# Tuning a nanobody against a Penicillium death domain-containing protein

The target was a death domain-containing protein from Penicillium, possibly just one domain of it: MRVIIHQKPPQEDWFAQFPNFKRNPNAKVSDEFQRLGKQRNWRPWGPAWSKYWYGCMDAEYERLIGNRDTSLVTWQQMCAKLGLDANLDSIRKCKKEISRVHVNIVDLIDYWETDQRPRFFKSRRALARNLKTGMRFPLQIAKQNKVIRALLGEAF

The starting binder was a 125-residue nanobody: QVQLVESGGGVVQPGRSLRLSCAASGSTSRIETMGWYRQAPGKQRELVASINIVKGKTNYADSVKGRFTISRDNSKNTMYLQMNSLKPEDTAVYYCYAIYRLSSDSRFAFGNFYWGQGTQVTVSS

Predicted complex (target, then binder):
């Protein structure tokens, strides 16, 4: 079969490694992670929680978007998901448009496979206030991925 | 959801023509853009041609300008790629795609890419 399916593959379920936990596929991945953390008695933002949060976000991003795919089509799909022009004919143009959007990357992941949109913030400062009280995509992963780096606003 | 089915691929000699078809079904009223990508062995997928359904604007890769023509039959929700003067470097799997708008609010018009399964085009002696 030559169909490229941008749907989730059935066998890439990061939560399956945890016995006695069954992911609800209709729930946000961030909510399911928090439910898992409570089941496992991980202290919020503690060492175990943080290790597994890193792993969960890394696996979900790879499943949905692909950490190594730097082709123009990946950039155009990100633009489409963000409500931007998906027909830009260069990566540079895509980067420019993406860098002007302020979105929590965890929200982007949570809504990626839905008909809903992530929240957009008016500024990087407004996003930063949201990040202080919410779940944050691991910065180390974000800085290593060119598409995610564009969402950080090219400040680095 | 939108389903896309390509047809019309095949093996042809250099200089010949093929016409690819992409039939869209499902919830097609919100399709904003349709087009074609291709992927040759060992290469990344590259844009070939696209058409904005609302505005009618077409876009072509430099390597196919003047040889390929994208068109659409609105009554059948079918997009076509007429490929003339085919060259060995046009050999690839050709994928139909569509950008589906998720919301009518133009300020936040989110889109999803939908892909067909691909159709092989081989240009060789």
């Amino acid at each position: 079969m030559r169909v490229i399916i941008h749907q989730k593959p059935p066998q890439e379920d990061w939560f399956a490694q945890f016995p006695n936990f069954k992911r609800n596929p209709n729930a946000k991945v961030s909510d399911e992670f928090q439910r898992l953390g409570k089941q496992r008695n991980w202290r919020p933002w503690g060492p175990a929680w943080s290790k597994y949060w890193y792993g969960c976000m890394d696996a979900e991003y790879e499943r949905l978007i692909g950490n190594r795919d730097t082709s123009l089509v990946t950039w155009q799909q990100m633009c489409a998901k963000l409500g931007l022009d998906a027909n830009l004919d260069s990566i540079r143009k895509c980067k420019k448009e993406i860098s002007r959007v302020h979105v929590n990357i965890v929200d982007l992941i949570d809504y990626w496979e839905t008909d809903q949109r992530p929240r957009f913030f008016k500024s990087r400062r407004a996003l930063a206030r949201n990040l202080k009280t919410g779940m944050r995509f691991p910065l180390q992963i974000a800085k290593q991925n060119k598409v995610i780096r564009a969402l950080l606003g090219e400040a680095f | 959801q939108v389903q896309l089915v390509e047809s019309g691929g095949g093996v042809v000699q250099p200089g010949r023509s093929l016409r690819l078809s992409c039939a869209a079904s499902g919830s097609t009223s919100r399709i904003e853009t349709m087009g074609w990508y291709r992927q040759a062995p060992g290469k990344q997928r590259e844009l070939v041609a696209s058409i904005n359904i609302v505005k009618g604007k077409t876009n072509y890769a430099d390597s196919v300008k003047g040889r390929f023509t994208i068109s659409r039959d609105n009554s059948k929700n079918t997009m076509y790629l007429q490929m003339n003067s085919l060259k060995p470097e046009d050999t690839a799997v050709y994928y139909c795609y569509a950008i589906y708008r998720l919301s009518s609010d133009s300020r936040f018009a989110f889109g999803n890419f939908y892909w067909g399964q691909g159709t092989q085009v081989t240009v060789s002696s």

The site centred on a helical stretch of the target from Leu72 to Leu82, the following loop through Asn87, and a second loop from Thr114 to Phe120. Numbering here runs sequentially along each chain, with no antibody scheme. Nothing was assayed, so every structure and outcome is a computed prediction. Each trial made swaps in the best design so far, called the parent.

## The binder's CDR3 loop

Trial 1 combined L102Y and F113H, and this variant's predicted hold on the target was weaker. Both swaps put polar groups on hydrophobic positions. Neither the start nor the variant had a reliable placement on the target, so contacts could not explain the result.

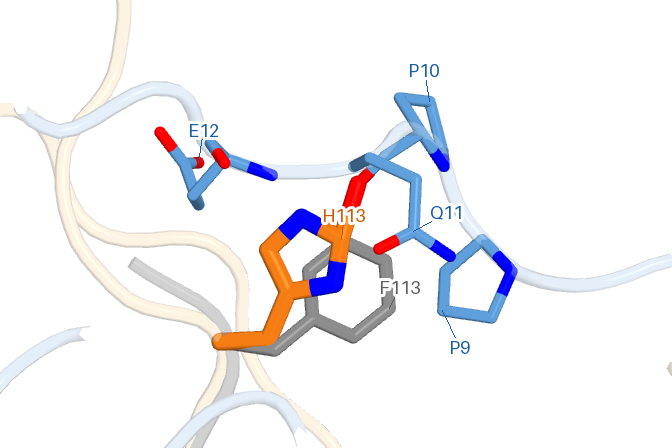
F113H near target Pro9, Pro10, Gln11 and Glu12, with the parent overlaid on the new pose, the old side chain gray, the new one orange and target residues blue. Here and below, any dashes link polar atoms that lie close in one sampled model; only those that persist from model to model count as bonds in the text.

Trial 2 paired A109V with N112Y, and the computed binding outlook was negative. The swaps added a branched side chain and an aromatic ring, but the binding geometry stayed uncertain.

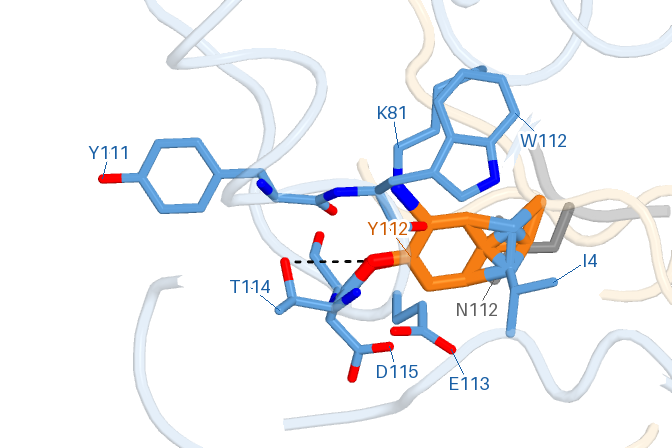
N112Y with target Ile4, Lys81 and Tyr111 through Asp115.

With F110G and F113T in trial 3, modelled binding came out weaker than for the parent. Removing both rings cost hydrophobic surface, and glycine may have loosened the loop, though there was no trustworthy pose to check this against.

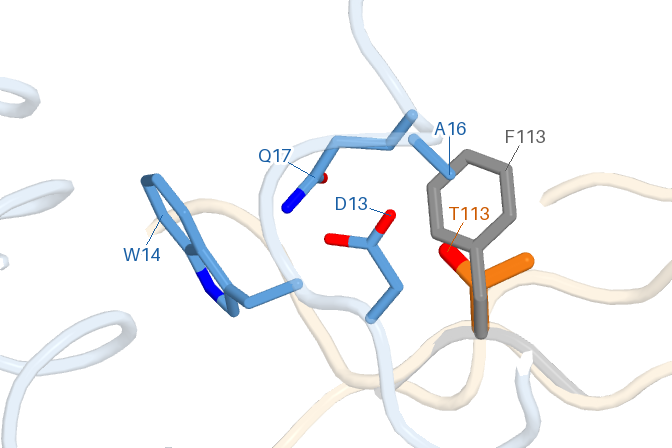
F113T near target Asp13, Trp14, Ala16 and Gln17, with the parent overlaid on the new pose.

Trial 4 built F113M alone into the parent, and it was predicted to be the weaker binder. Its placement was unresolved, but since methionine is also hydrophobic, the result suggested that the ring's shape or rigidity mattered.

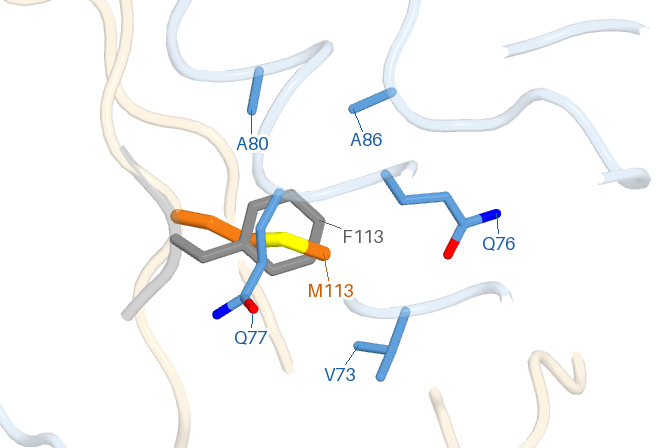
F113M among target Val73, Gln76, Gln77, Ala80 and Ala86.

In trial 5, Y97K and F110Y gave reason to expect weaker binding. One put a charge at the base of CDR3 and the other added a hydroxyl to a ring. With no dependable pose, neither could be tied to a contact.

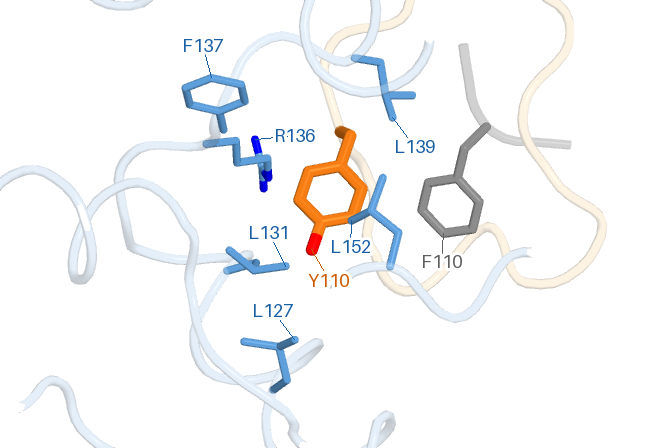
F110Y near target Leu127, Leu131, Arg136 and Phe137, with the parent overlaid on the new pose.

Following N112D in trial 6, the nanobody was predicted to bind more weakly. Aspartate kept asparagine's shape but added a negative charge and removed a hydrogen-bond donor. Either could have mattered, and the pose remained in doubt.

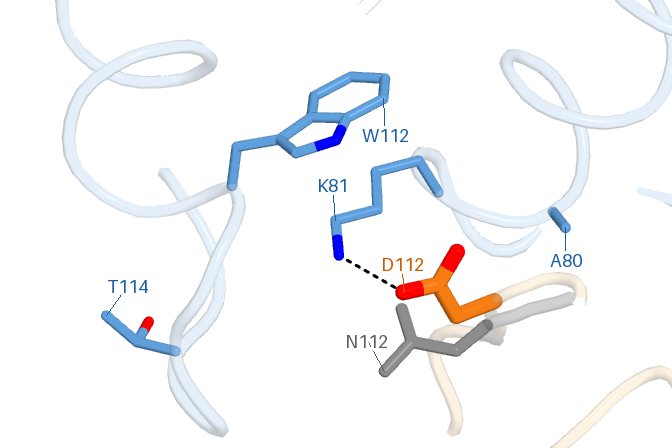
N112D with target Ala80, Lys81, Trp112 and Thr114.

In trial 7's variant, N112S with F113N, the computed hold was weaker. It shortened a polar side chain and traded a ring for an amide, again without settling on the target.

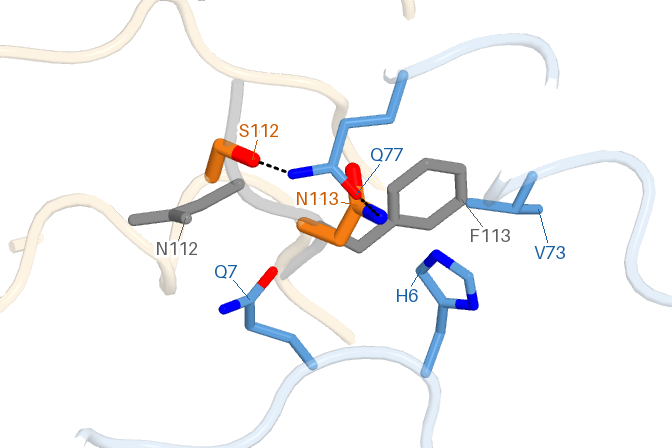
N112S and F113N near target His6, Gln7, Val73 and Gln77, with the parent overlaid on the new pose.

For F108W and N112F in trial 8, the predicted binding outlook was unfavorable. The added aromatic surface did not produce a well-defined complex, leaving no contacts to interpret.

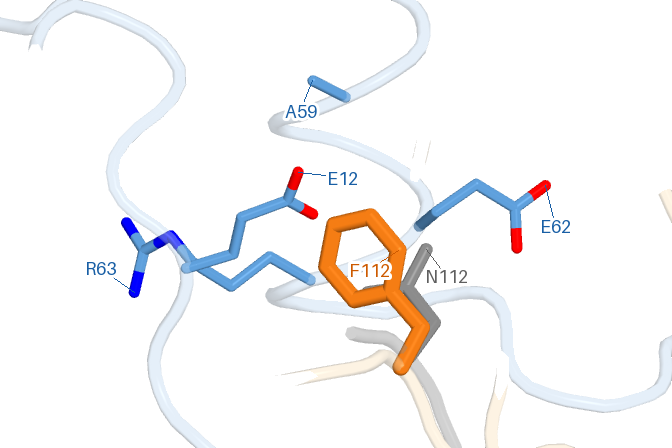
N112F near target Glu12, Ala59, Glu62 and Arg63, with the parent overlaid on the new pose.

With I99K and F113Y in trial 9, predicted binding came out below the parent's. A charge or hydroxyl is costly to bury without a partner, but the uncertain placement left that explanation a guess.

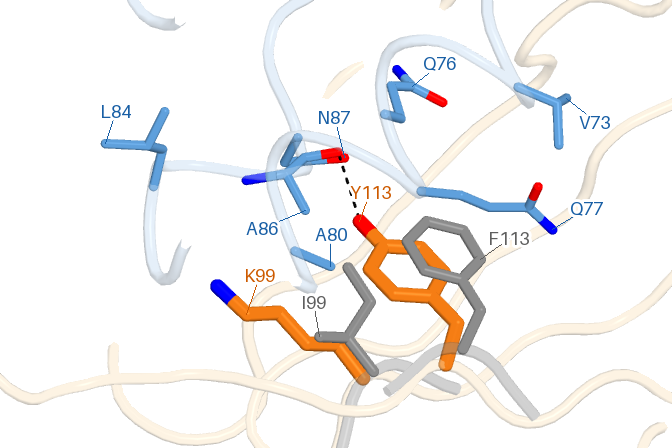
I99K and F113Y with target Gln76, Gln77, Ala80, Ala86 and Asn87.

Trial 10 introduced F110I and F113Q, giving what was modelled as the weaker binder. The rings became a branched aliphatic chain and an amide, with no credible pose to show the consequences. The starting design remained the parent.

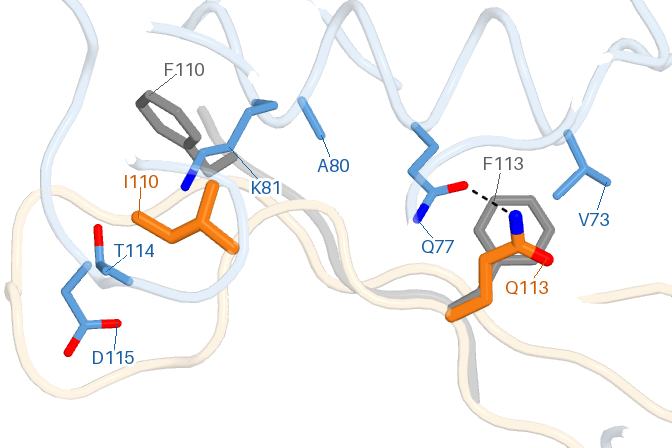
F110I and F113Q near target Val73, Gln77, Ala80 and Lys81, with the parent overlaid on the new pose.

## CDR1 and the middle of CDR3

In trial 11, E32K and A109N gave reason to expect stronger binding. The nanobody now took a well-defined pose, with its Asn109 against target Gly83, just past the helix. Glycine leaves the backbone accessible, which may suit a small amide. Binder Lys32, in CDR1, made no lasting target contact, so any effect of that charge reversal was probably indirect. Neither swap was tested alone, and both were carried forward.

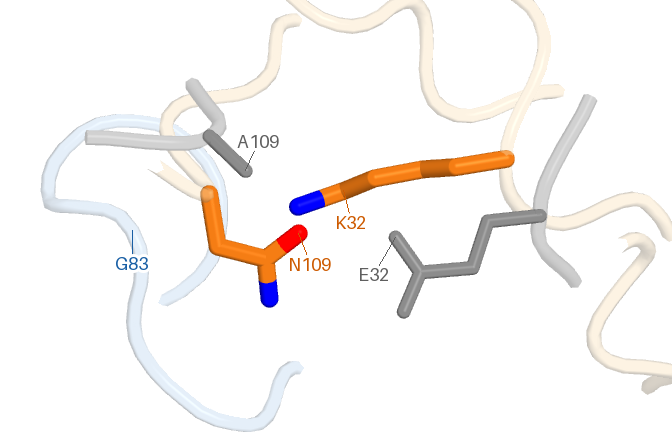
A109N and E32K with target Gly83.

Following F110M in trial 12, the nanobody was predicted to bind more strongly. Its Phe110 had rested against target Leu82, Gly83, Arg117 and Phe120. Met110 gave up Gly83, kept the others and added target Lys81 and Pro118. A flexible, unbranched chain plausibly fitted better between the helix end and the second loop. Elsewhere, binder Asn59 gained contact with target Asn87, while binder Leu102 lost target Asp115. This became the parent.

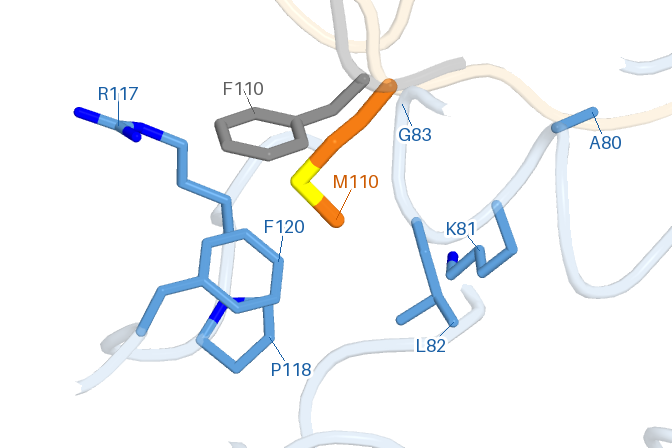
F110M among target Lys81, Leu82, Gly83, Arg117, Pro118 and Phe120.

## Around target Ala80, Lys81 and Asp115

In trial 13's variant, R30K with L102E, the predicted hold was far weaker. In the parent, binder Arg30 formed a salt bridge with target Asp115, and binder Leu102 lay against target Lys81. The variant could no longer be placed reliably. Glutamate might have looked like a partner for Lys81, but it also brought negative charge near Asp115. Its effect could not be separated from that of R30K.

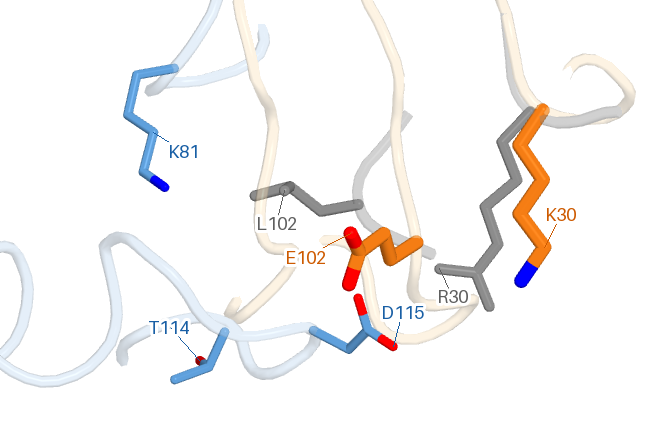
R30K and L102E near target Lys81, Thr114 and Asp115, with the variant overlaid on the parent's pose.

Trial 14 built I99V from the same parent, and it was computed to be the weaker binder. Binder Ile99 had packed against target Ala80, whereas valine, one carbon smaller, only grazed Ala80 and Ala86. The pose shifted, and binder Leu102 regained target Asp115. However, the binder lost its Arg30 salt bridge, its Gln44 contact with target Ser71 and its Leu47 contact with target Asn87. Isoleucine's reach probably helped seat it over the small alanine, and the parent was kept.

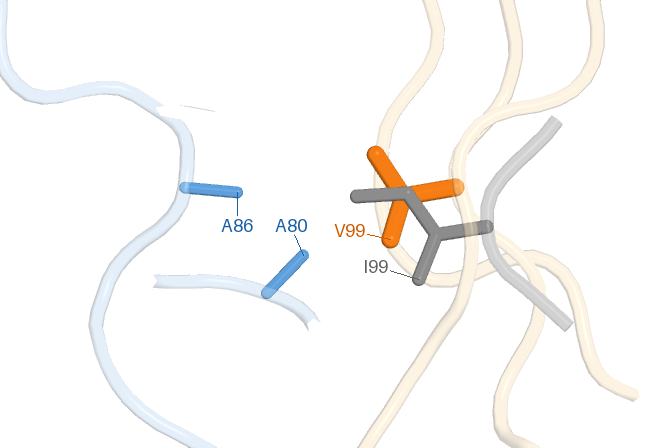
I99V with target Ala80 and Ala86.

In trial 15, Y100V and L102I together were expected to strengthen binding. Binder position 100 had no persistent target contact before or after. Ile102 replaced leucine's packing against target Lys81 with glancing contacts to Lys81, Thr114, Asp115 and Gln116, and binder Arg30 lost its salt bridge. These contacts did not explain the gain, though the beta-branched residues may have favored a useful loop shape. Both swaps were carried forward.

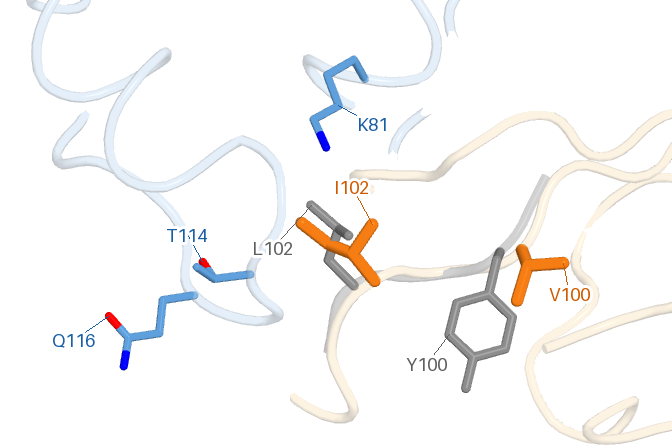
Y100V and L102I with target Lys81, Thr114 and Gln116.

## CDR3 along the target helix

Trial 16 combined M110L and G111A, and the computed binding outlook was strongly negative. Binder Leu110 kept target Leu82 and Arg117 but lost Lys81, Pro118 and Phe120. Binder Ala111 retained glycine's backbone hydrogen bonds to the backbone of target Ala80 and Lys81. Even so, the pose moved, and binder Leu47, Ser50 and Asn59 all lost target Asn87. Leucine's branching, alanine's added methyl or both may have spoiled a close fit. Neither swap was kept.

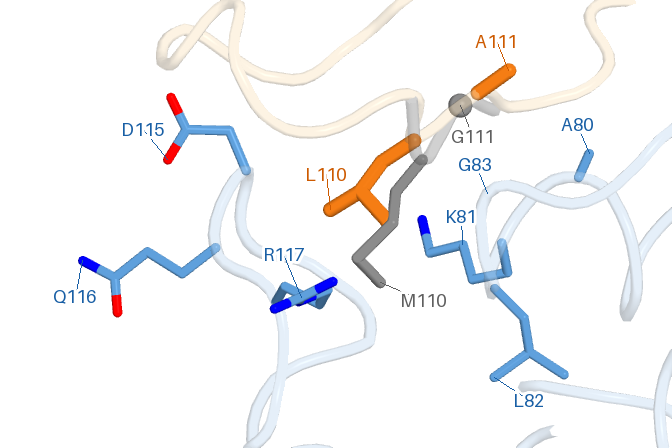
M110L and G111A with target Ala80 through Gly83 and Asp115 through Arg117.

With G111F and F113N in trial 17, predicted binding came out far weaker than for the parent. Binder Gly111 had lain backbone to backbone with target Ala80 and Lys81, while binder Phe113 covered target Gln76, Gln77, Ala80 and Ala86. The variant had no dependable pose. A ring at 111 may have crowded the helix, and asparagine at 113 offered less packing surface, but their effects were not separated.

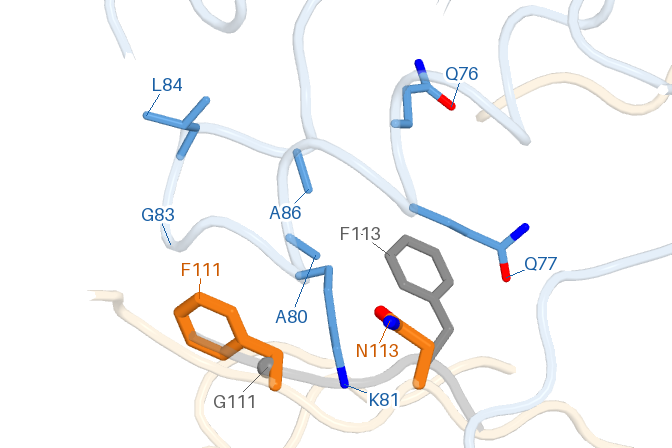
G111F and F113N near target Gln76, Gln77, Ala80, Lys81 and Ala86, with the variant overlaid on the parent's pose.

## The whole interface

The best design came from trial 15 and carried E32K, Y100V, L102I, A109N and F110M. It had a confidently modelled interface and was predicted to bind far better than the start.

Its sequence was: QVQLVESGGGVVQPGRSLRLSCAASGSTSRIKTMGWYRQAPGKQRELVASINIVKGKTNYADSVKGRFTISRDNSKNTMYLQMNSLKPEDTAVYYCYAIVRISSDSRFNMGNFYWGQGTQVTVSS

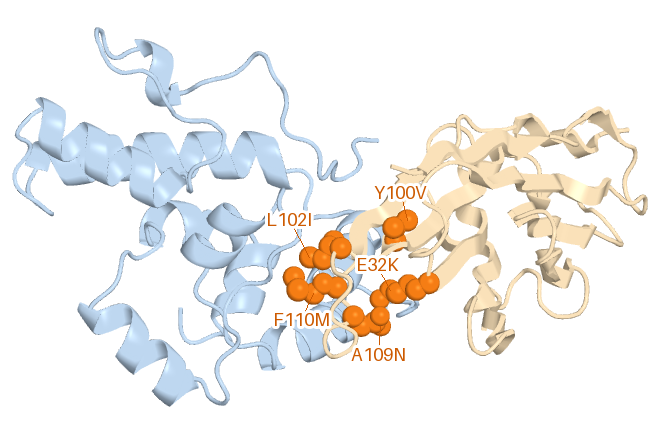
The final complex, with the target pale blue, the binder pale orange and side chains that differ from the start as orange spheres.

The predictions favored a CDR3 lying closely along the end of the target helix. Binder Gly111 supplied backbone hydrogen bonds to target Ala80 and Lys81, and the neutral amide residue Asn112 hydrogen-bonded to that same lysine. The preferred packing came from isoleucine at binder position 99, phenylalanine at 113, and a flexible methionine at 110 reaching from the helix to target Pro118 and Phe120. Binder Phe108 lay against target Arg117.

The framework and CDR2 completed the interface, although no swap tested them. Binder Tyr37 and Trp115 rested on target Val73 and hydrogen-bonded to Gln76 and Gln77, respectively, while binder Leu47, Ser50 and Asn59 gathered around target Asn87.

E32K with A109N, and Y100V with L102I, were supported only as pairs, and the binder's Arg30 salt bridge appeared dispensable. The predictions argued against shortening binder Ile99, making Asn112 acidic or replacing Phe113. On the evidence of paired swaps only, they also disfavored enlarging Gly111, a branched aliphatic chain at 110 and glutamate at 102.